The target was peptide chain release factor 2 from an unclassified Colwellia, possibly a single domain of it.

Target sequence: MDDSDLDISICKGEYSHIGSVETGVKITHRATGITVSSLKKKSQYTNKVIAMELLEIELSKRLENNV

Starting antibody Fv, with each chain numbered sequentially: VH: QVQLVQSGAEVKKPGSSVKVSCKASGGDDDNFVIGWVRQAPGQGLEWVGSVNSFFNYANYARKFQGRVTITADKSSNIAYMELTSLRFEDTAVYYCARLERYFDDEPFRLGSYYMDVWGQGTTVTVSS VL: QSALTQPPSASGSPGQSVTISCTGTYNDIFDRNEVSWYQQHAGKVPKLMIFEDSKRPSGVPDRFSGSKSGNTASLTVSGLQAEDEADYYCSSSRGLNFPVVFGGGTKLTVL

Structure prediction before any mutation:
């Protein structure tokens, strides 16, 4: 999966507080429009990894459903 | 730092089953990915499968499909590998390992899995 | 059967450099997939030496280096020492939905 195909944004997560680093992550795969997010982890890094893995799973499902 | 502690050695008869546990401790996250790797005497490392506790998702090597079940208990941070219909060739040391991925911000990329922390191993002997 | 090919053995004298190769098959696997390297002393658990083709974990000496070109990854051990005598395995993964793959292992002997 090429990074040029992704829109990645940082957003409020469940551990974000006013005046602190935002921890939530949202990723959109441009070609398919599939959007995933991970909001529940304390660190932005962990939410990034989870969101990318969610996208891998969702893209796999789309390939299976194109029968 | 994360430590992985496995259950003790097992001696089993052919046709039976074994369930090996792997407890993760020292981490600050209730989500983990645990892989299982075995090594028969005098042989190399062989992938068995993995479980991702966050997605409750398991992946198995084709060789073990149908005989292995890998699960995780998020509340206790324990992963399990159960191997059924045991044969003499299943005699091996079974390792659990934490799977990690490197995330790169420029360019955005999620890297391949690597095993940064290993359990001490569990010897499973299949004999009659 | 392994999809990653390593020489079964390698050797060198103290102070020399030794390079262990790991060659994958075509199918875009190696171009998109990073390689990791593991050291295993006899009777011991494996230890991560290199990840992401060339990165060292904390505590691994800088005389261990990794590289990748095309379908071949390389582990180089410079300034060879007696304690480097061990088995070395390369490994690669295509992601969450695919099994991890190991090379067959290389026994490094220090002469």
């Amino acid at each position: 999966m090429d990074d040029s195909d992704l829109d990645i944004s940082i957003c409020k997560g469940e551990y974000s507080h006013i005046g602190s680093v935002e921890t939530g992550v949202k990723i959109t795969h441009r070609a398919t429009g599939i959007t995933v997010s991970s909001l529940k982890k304390k660190s932005q890094y962990t939410n990034k990894v989870i969101a990318m893995e969610l996208l891998e799973i969702e893209l796999s499902k789309r390939l299976e459903n194109n029968v | 730092q994360v430590q992985l502690v496995q259950s003790g050695a097992e001696v089993k008869k052919p046709g039976s089953s074994v369930k090996v546990s792997c407890k993760a401790s020292g981490g600050d996250d209730d989500n983990f990915v645990i892989g299982w790797v075995r090594q028969a005497p005098g042989q190399g490392l062989e992938w068995v499968g993995s479980v991702n506790s966050f997605f409750n998702y398991a992946n198995y090597a084709r060789k073990f499909q149908g005989r292995v079940t890998i699960t995780a208990d998020k509340s206790s941070n324990i992963a399990y590998m159960e191997l059924t219909s045991l044969r003499f060739e299943d005699t091996a040391v079974y390792y659990c390992a934490r799977l990690e991925r490197y995330f790169d911000d420029e360019p955005f990329r999620l890297g391949s899995y690597y095993m940064d922390v290993w359990g001490q191993g569990t010897t499973v002997t299949v004999s009659s | 059967q392994s999809a990653l090919t390593q020489p079964p053995s390698a050797s060198g004298s103290p102070g020399q450099s030794v390079t262990i190769s790991c060659t994958g098959t075509y199918n875009d696997i190696f171009d998109r997939n990073e390689v990791s390297w593991y050291q295993q002393h006899a009777g011991k658990v494996p230890k991560l030496m290199i990840f992401e083709d060339s990165k060292r974990p904390s505590g691994v000496p800088d005389r261990f280096s990794g590289s990748k070109s095309g379908n071949t990854a390389s582990l180089t051990v410079s300034g060879l020492q007696a304690e480097d005598e061990a088995d070395y395995y390369c490994s690669s993964s295509r992601g969450l939905n695919f099994p991890v793959v190991f090379g067959g292992g290389t026994k490094l002997t220090v002469l």

All structures and outcomes below were computed, and none was tested experimentally.

Light p.Phe98Tyr, in CDR-L3, had a neutral influence on predicted binding. Neither ring made steady contact with the target, so the added hydroxyl had no evident partner. The starting design remained the baseline.

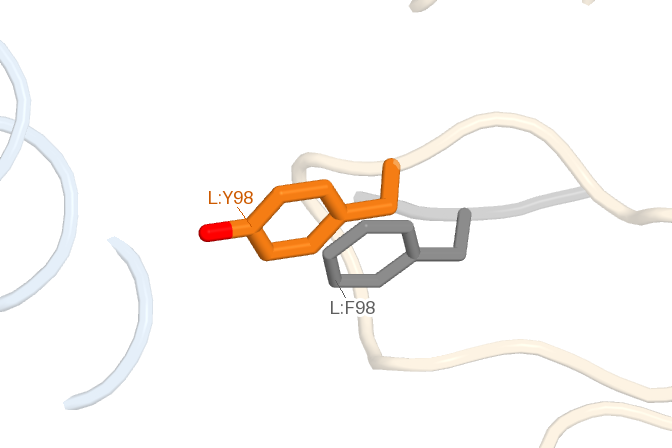
Light p.Phe98Tyr, with no target residue near enough to draw; close-ups show old side chains in gray, new ones in orange and target residues in blue. Each close-up shows one of several predicted models, with close polar atoms joined by dashes; the description keeps to bonds found in a majority of the models.

The bottom line on heavy p.Pro107Lys/p.Arg109Met/p.Leu110His, in CDR-H3, was that predicted binding was essentially unaffected. Lys107 only grazed target Asp3, as proline had, and Met109 lost arginine's marginal contact with target Met52. His110 kept leucine's packing against target Val49 and Met52, adding a hydrogen bond to the Val49 backbone and contact with Glu56. These additions brought no net gain, and the variant was set aside.

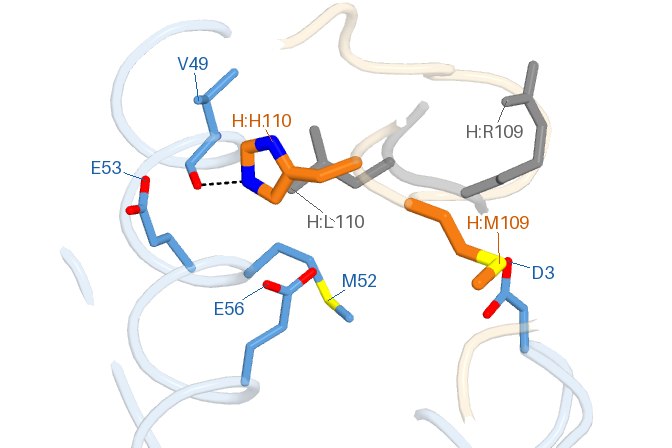
Heavy p.Leu110His and p.Arg109Met with target Asp3, Val49, Met52, Glu53 and Glu56.

For predicted binding, heavy p.Phe54Gly in CDR-H2 was inconsequential. Phenylalanine had rested against target Lys41 and Ile50, whereas glycine made no steady contact. The ring therefore appeared to contribute little despite touching the target. The baseline stood.

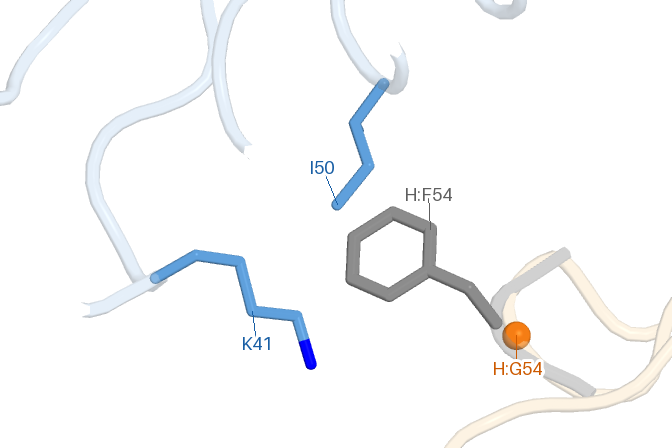
Heavy p.Phe54Gly with target Lys41 and Ile50.

With heavy p.Pro107Arg, the antibody was predicted to bind much more strongly. Proline had scarcely reached target Asp3, but Arg107 formed a backbone-to-backbone hydrogen bond with it. Replacing proline frees an amide NH and loosens the backbone, which may have let CDR-H3 settle against the target's N-terminal region. That could not be the whole explanation, since Lys107 had not formed this bond in the earlier triple variant. This variant became the baseline.

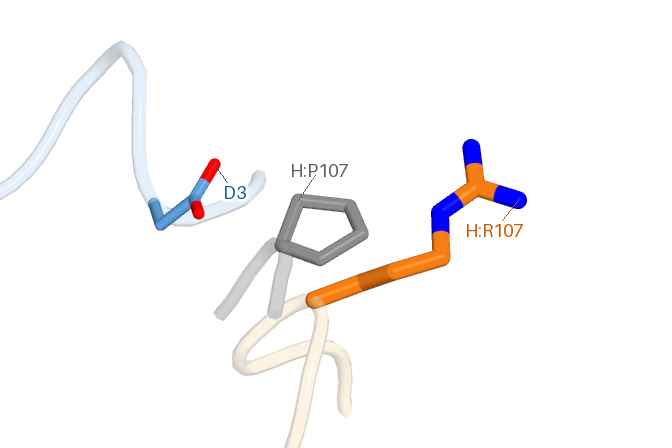
Heavy p.Pro107Arg with target Asp3.

Heavy p.Asp105Glu, in CDR-H3, was neutral for modelled binding. Glutamate preserved aspartate's salt bridge to target Lys48, and its longer side chain also packed against Lys48 and Tyr45. Either acid seemed to suit this part of the target helix, and aspartate was retained.

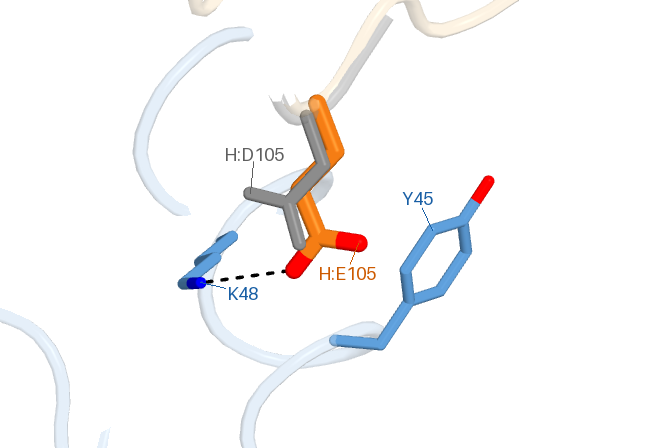
Heavy p.Asp105Glu with target Tyr45 and Lys48.

The net result of heavy p.Phe54Tyr/light p.Pro99Arg was improved predicted binding. Heavy Tyr54 lay against target Lys41 and Ile50 just as phenylalanine had, while light Arg99 brushed target Glu64, where proline had lacked steady contact. Elsewhere, heavy Tyr57 gained packing on target Ile57 and Lys61, while light Leu96 left Ile57 and light Asn97 lost its hydrogen bond to target Ser60. The interface appeared to have shifted, but neither mutation could be credited separately. Both entered the baseline.

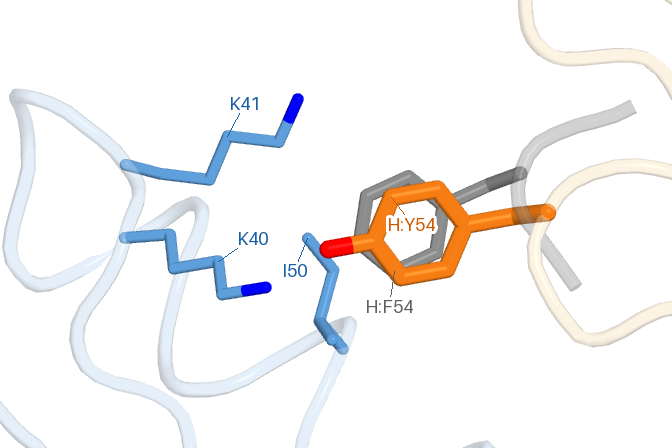
Heavy p.Phe54Tyr with target Lys40, Lys41 and Ile50.

Light p.Asn97Ala, in CDR-L3, was of little consequence for computed binding. Asparagine by then only skimmed target Glu56, and alanine had no steady contact, so trimming the amide apparently sacrificed little. The baseline was unchanged.

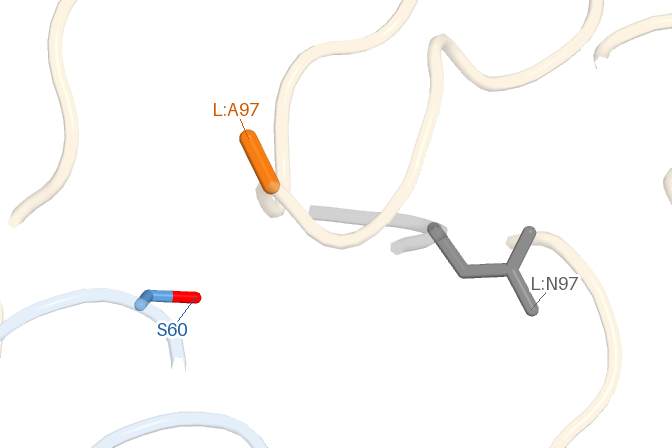
Light p.Asn97Ala with target Ser60, the old binder overlaid on the new pose.

Carrying heavy p.Asn31Asp in CDR-H1, the antibody was expected to bind about as strongly as the baseline. A glancing contact with target Lys41 became a salt bridge. The charges were complementary, but a pair on a target loop may gain little over interacting with water. The mutation was not kept.

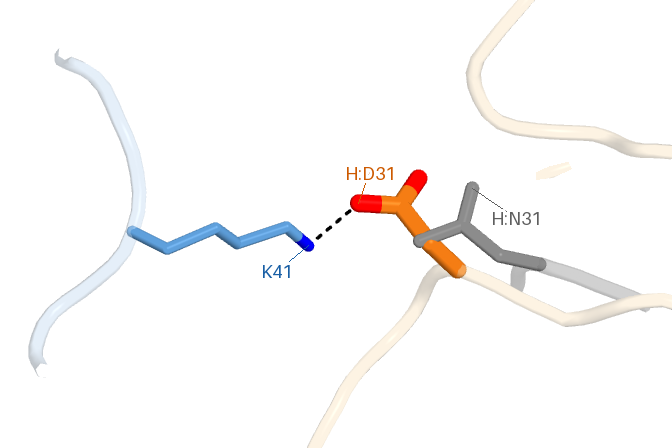
Heavy p.Asn31Asp with target Lys41.

Heavy p.Phe103Trp, in CDR-H3, strongly disfavored binding in the prediction and was rejected. Phenylalanine had packed against target Tyr45, Lys48 and Val49. Tryptophan kept Tyr45 and Lys48, exchanged Val49 for Met52 and made a backbone hydrogen bond to Tyr45. However, the bond between heavy Arg107 and target Asp3 disappeared, as did the packing of heavy Asp105 on Tyr45. The larger ring probably displaced the surrounding loop.

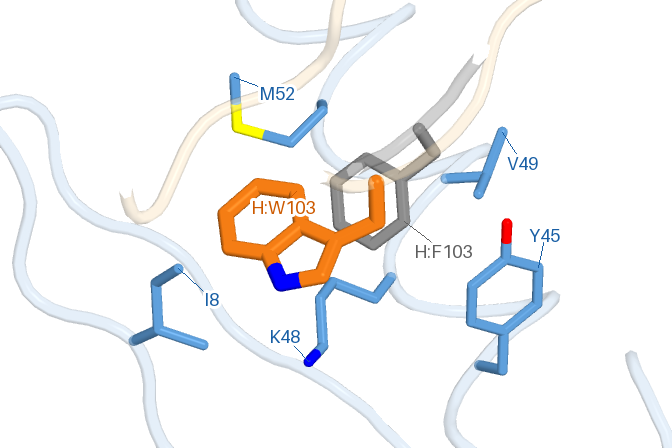
Heavy p.Phe103Trp with target Ile8, Tyr45, Lys48, Val49 and Met52.

The outcome for heavy p.Asn31Tyr/p.Phe103Glu/p.Phe108Asn was much poorer predicted binding. Tyr31 traded a faint contact with target Lys41 for packing on Ile50 and a hydrogen bond to Glu53. Glu103 formed a salt bridge with target Lys48 but lost Val49. Phe108 had spanned target Asp3, Ile8, Ile27, Lys48 and Met52, between the strands and helices; asparagine hydrogen-bonded to Asp3 and Lys48 but packed only on Ile8. The new polar bonds probably could not replace aromatic burial, although individual effects were unresolved. The baseline was retained.

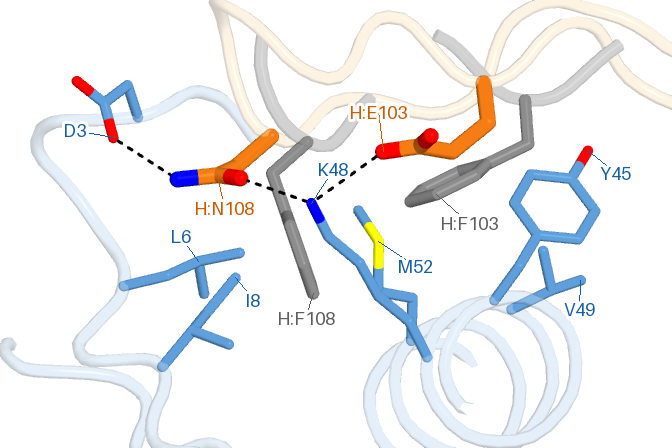
Heavy p.Phe108Asn and p.Phe103Glu with target Asp3, Leu6, Ile8, Tyr45, Lys48, Val49 and Met52.

For modelled binding, heavy p.Tyr54Phe/heavy p.Phe103Glu/light p.Phe98Lys was very harmful and was discarded. Heavy Phe54 kept tyrosine's contacts, and light Lys98 lay against target Glu56 instead of Ser60. Heavy Glu103 hydrogen-bonded to target Tyr45 and packed on Tyr45 and Val49, but lost Lys48. Heavy Arg107 again lost its bond to target Asp3, and heavy Phe108 left target Ile27. Every variant lacking heavy Phe103 had fared much worse, which implicated that position without isolating it here.

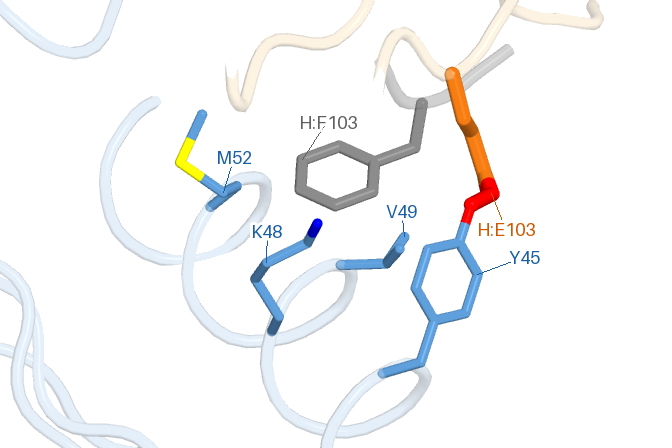
Heavy p.Phe103Glu with target Tyr45, Lys48, Val49 and Met52.

With light p.Asn97Arg, predicted binding was about as strong as before. Arginine might have paired with target Glu56, which asparagine had grazed, but it found no steady partner. As with alanine, the side chain seemed to matter little, and the baseline stood.

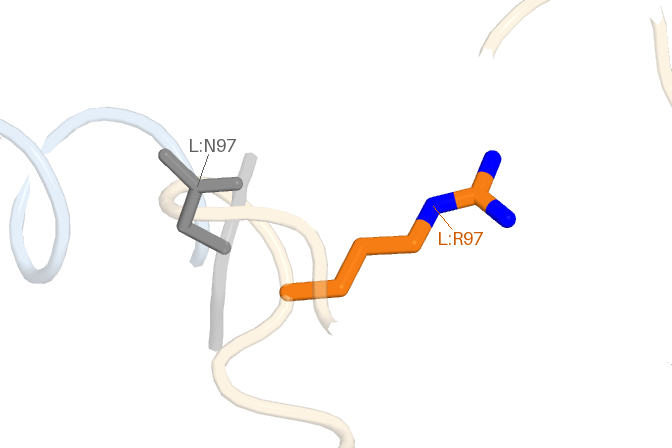
Light p.Asn97Arg, the old binder overlaid on the new pose, with no target residue near enough to draw.

Heavy p.Phe55Tyr/light p.Leu96Lys weighed heavily against predicted binding and was not adopted. Heavy Phe55, in CDR-H2, had covered target Ile50, Glu53, Leu54 and Ile57. Tyrosine replaced the Ile50 packing with a hydrogen bond to its backbone and also bonded to Glu53. Light Lys96, in CDR-L3, lost leucine's contact with target Leu59, and heavy Tyr54, Tyr57 and Arg107 each lost an interaction too. Both mutations put polar groups on largely hydrophobic helical surfaces, so either could have been responsible.

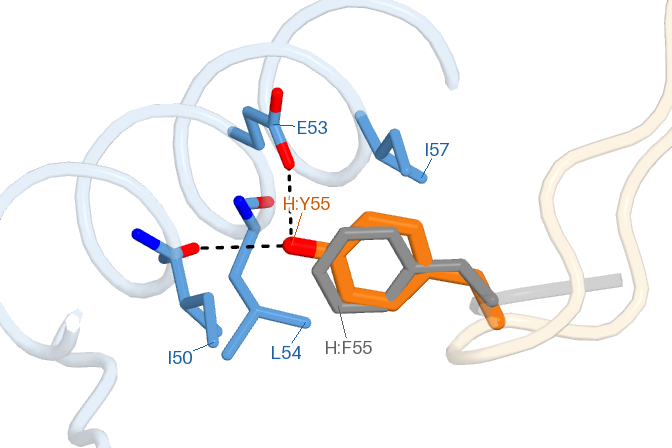
Heavy p.Phe55Tyr with target Ile50, Glu53, Leu54 and Ile57.

The verdict on light p.Phe98Tyr, applied to the current baseline, was essentially unchanged predicted binding. The position now touched target Ser60, but both rings packed there alike and the hydroxyl added no hydrogen bond. Phenylalanine was retained.

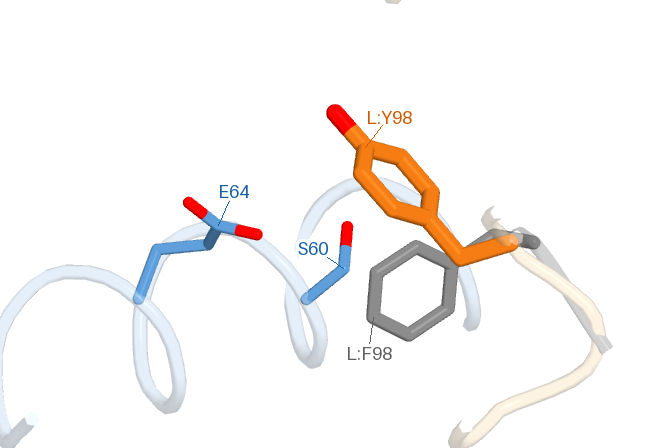
Light p.Phe98Tyr with target Ser60 and Glu64.

For computed binding, heavy p.Asp105Lys was highly detrimental. Lysine kept the packing against target Tyr45 but forfeited the salt bridge to Lys48, placing like charges near each other. Together with the tolerance of glutamate, this suggested that charge mattered more than length here. The baseline kept its aspartate.

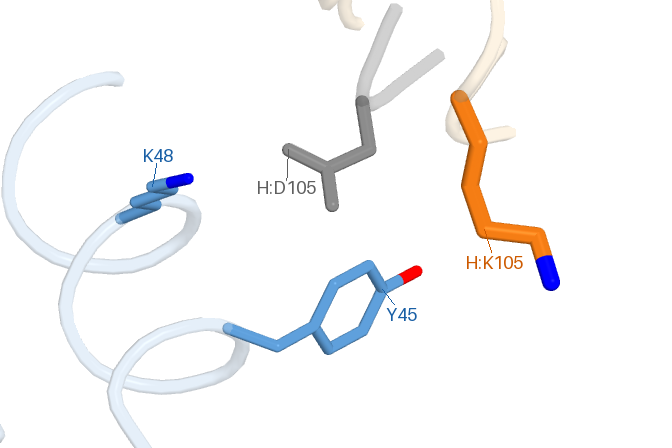
Heavy p.Asp105Lys with target Tyr45 and Lys48.

With heavy p.Tyr54Leu/light p.Arg32Glu, the antibody was expected to bind about equally well. Heavy Leu54 held target Ile50 but lost Lys41, and light Glu32, in CDR-L1, gave up arginine's slight contact with target Met1. Consistent with the glycine variant, heavy position 54 did not appear to need a ring. Neither mutation was carried forward.

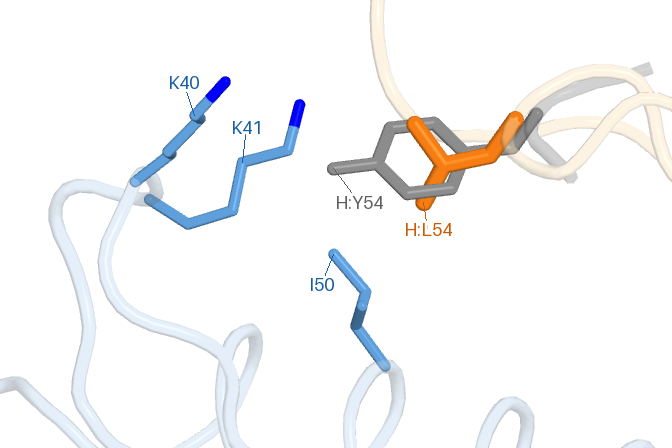
Heavy p.Tyr54Leu with target Lys40, Lys41 and Ile50.

Heavy p.Tyr102Pro/heavy p.Asp105Glu/light p.Asn97Ala favored binding in the prediction and became the baseline. Heavy position 102 made no steady target contact before or after. Heavy Glu105 kept the salt bridge to target Lys48 and the Tyr45 contact, adding packing on Lys48. Light Ala97 turned a marginal contact with target Glu56 into a backbone hydrogen bond, and heavy Phe103 also reached target Met52. The glutamate and alanine mutations had each been neutral alone. Proline may have helped by stiffening CDR-H3, but it was not tested separately, and a joint effect was equally possible.

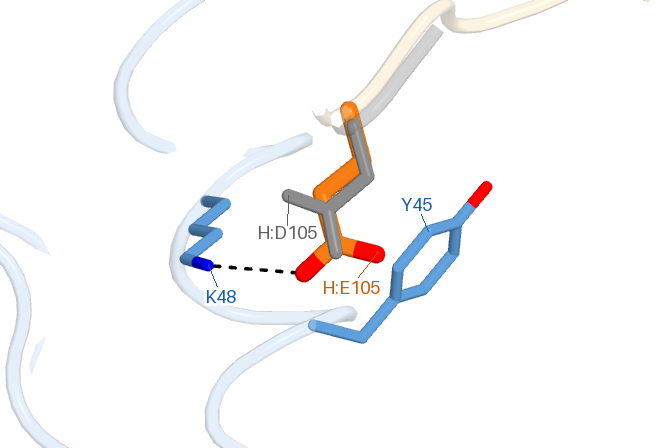
Heavy p.Asp105Glu with target Tyr45 and Lys48.

This variant was the best overall, combining heavy p.Phe54Tyr/p.Tyr102Pro/p.Asp105Glu/p.Pro107Arg with light p.Asn97Ala/p.Pro99Arg. Its predicted binding was far better than that of the starting design, with moderate confidence in the modelled interface.

Final sequence: VH: QVQLVQSGAEVKKPGSSVKVSCKASGGDDDNFVIGWVRQAPGQGLEWVGSVNSYFNYANYARKFQGRVTITADKSSNIAYMELTSLRFEDTAVYYCARLERPFDEERFRLGSYYMDVWGQGTTVTVSS VL: QSALTQPPSASGSPGQSVTISCTGTYNDIFDRNEVSWYQQHAGKVPKLMIFEDSKRPSGVPDRFSGSKSGNTASLTVSGLQAEDEADYYCSSSRGLAFRVVFGGGTKLTVL

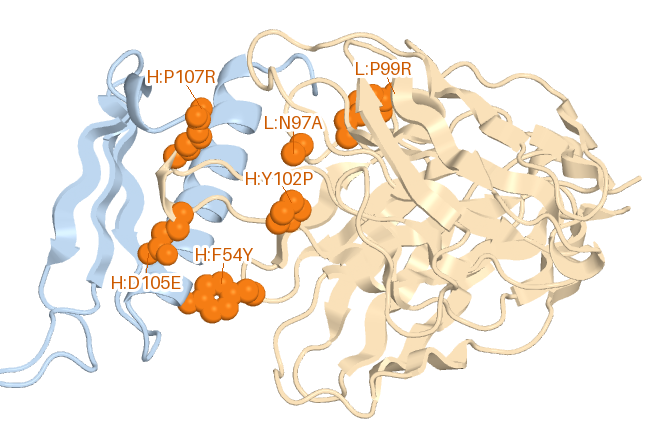
The final complex, with the target in pale blue, the binder in pale orange and side chains that differ from the start as orange spheres.

Overall, the predictions favored an interface led by CDR-H3 against the target's helical surface. Heavy position 103 was best served by phenylalanine, over target Tyr45, Lys48, Val49 and Met52, and heavy position 105 by either acid facing Lys48. Arginine at heavy position 107, with its backbone bonded to target Asp3, gave the clearest single gain. Mixed variants also supported, less directly, keeping heavy Phe108 against target Ile8, Ile27 and Met52, heavy Phe55 against Ile50, Leu54 and Ile57, and light Leu96 near Leu63. Heavy Arg101 paired with target Glu56 in the final model but was never varied.

Heavy position 54 and light position 97 tolerated varied side chains, and an added salt bridge to target Lys41 brought no predicted benefit. The predictions argued against a bulkier ring at heavy position 103, a positive charge at heavy position 105, and combinations that traded hydrophobic packing for polar contacts.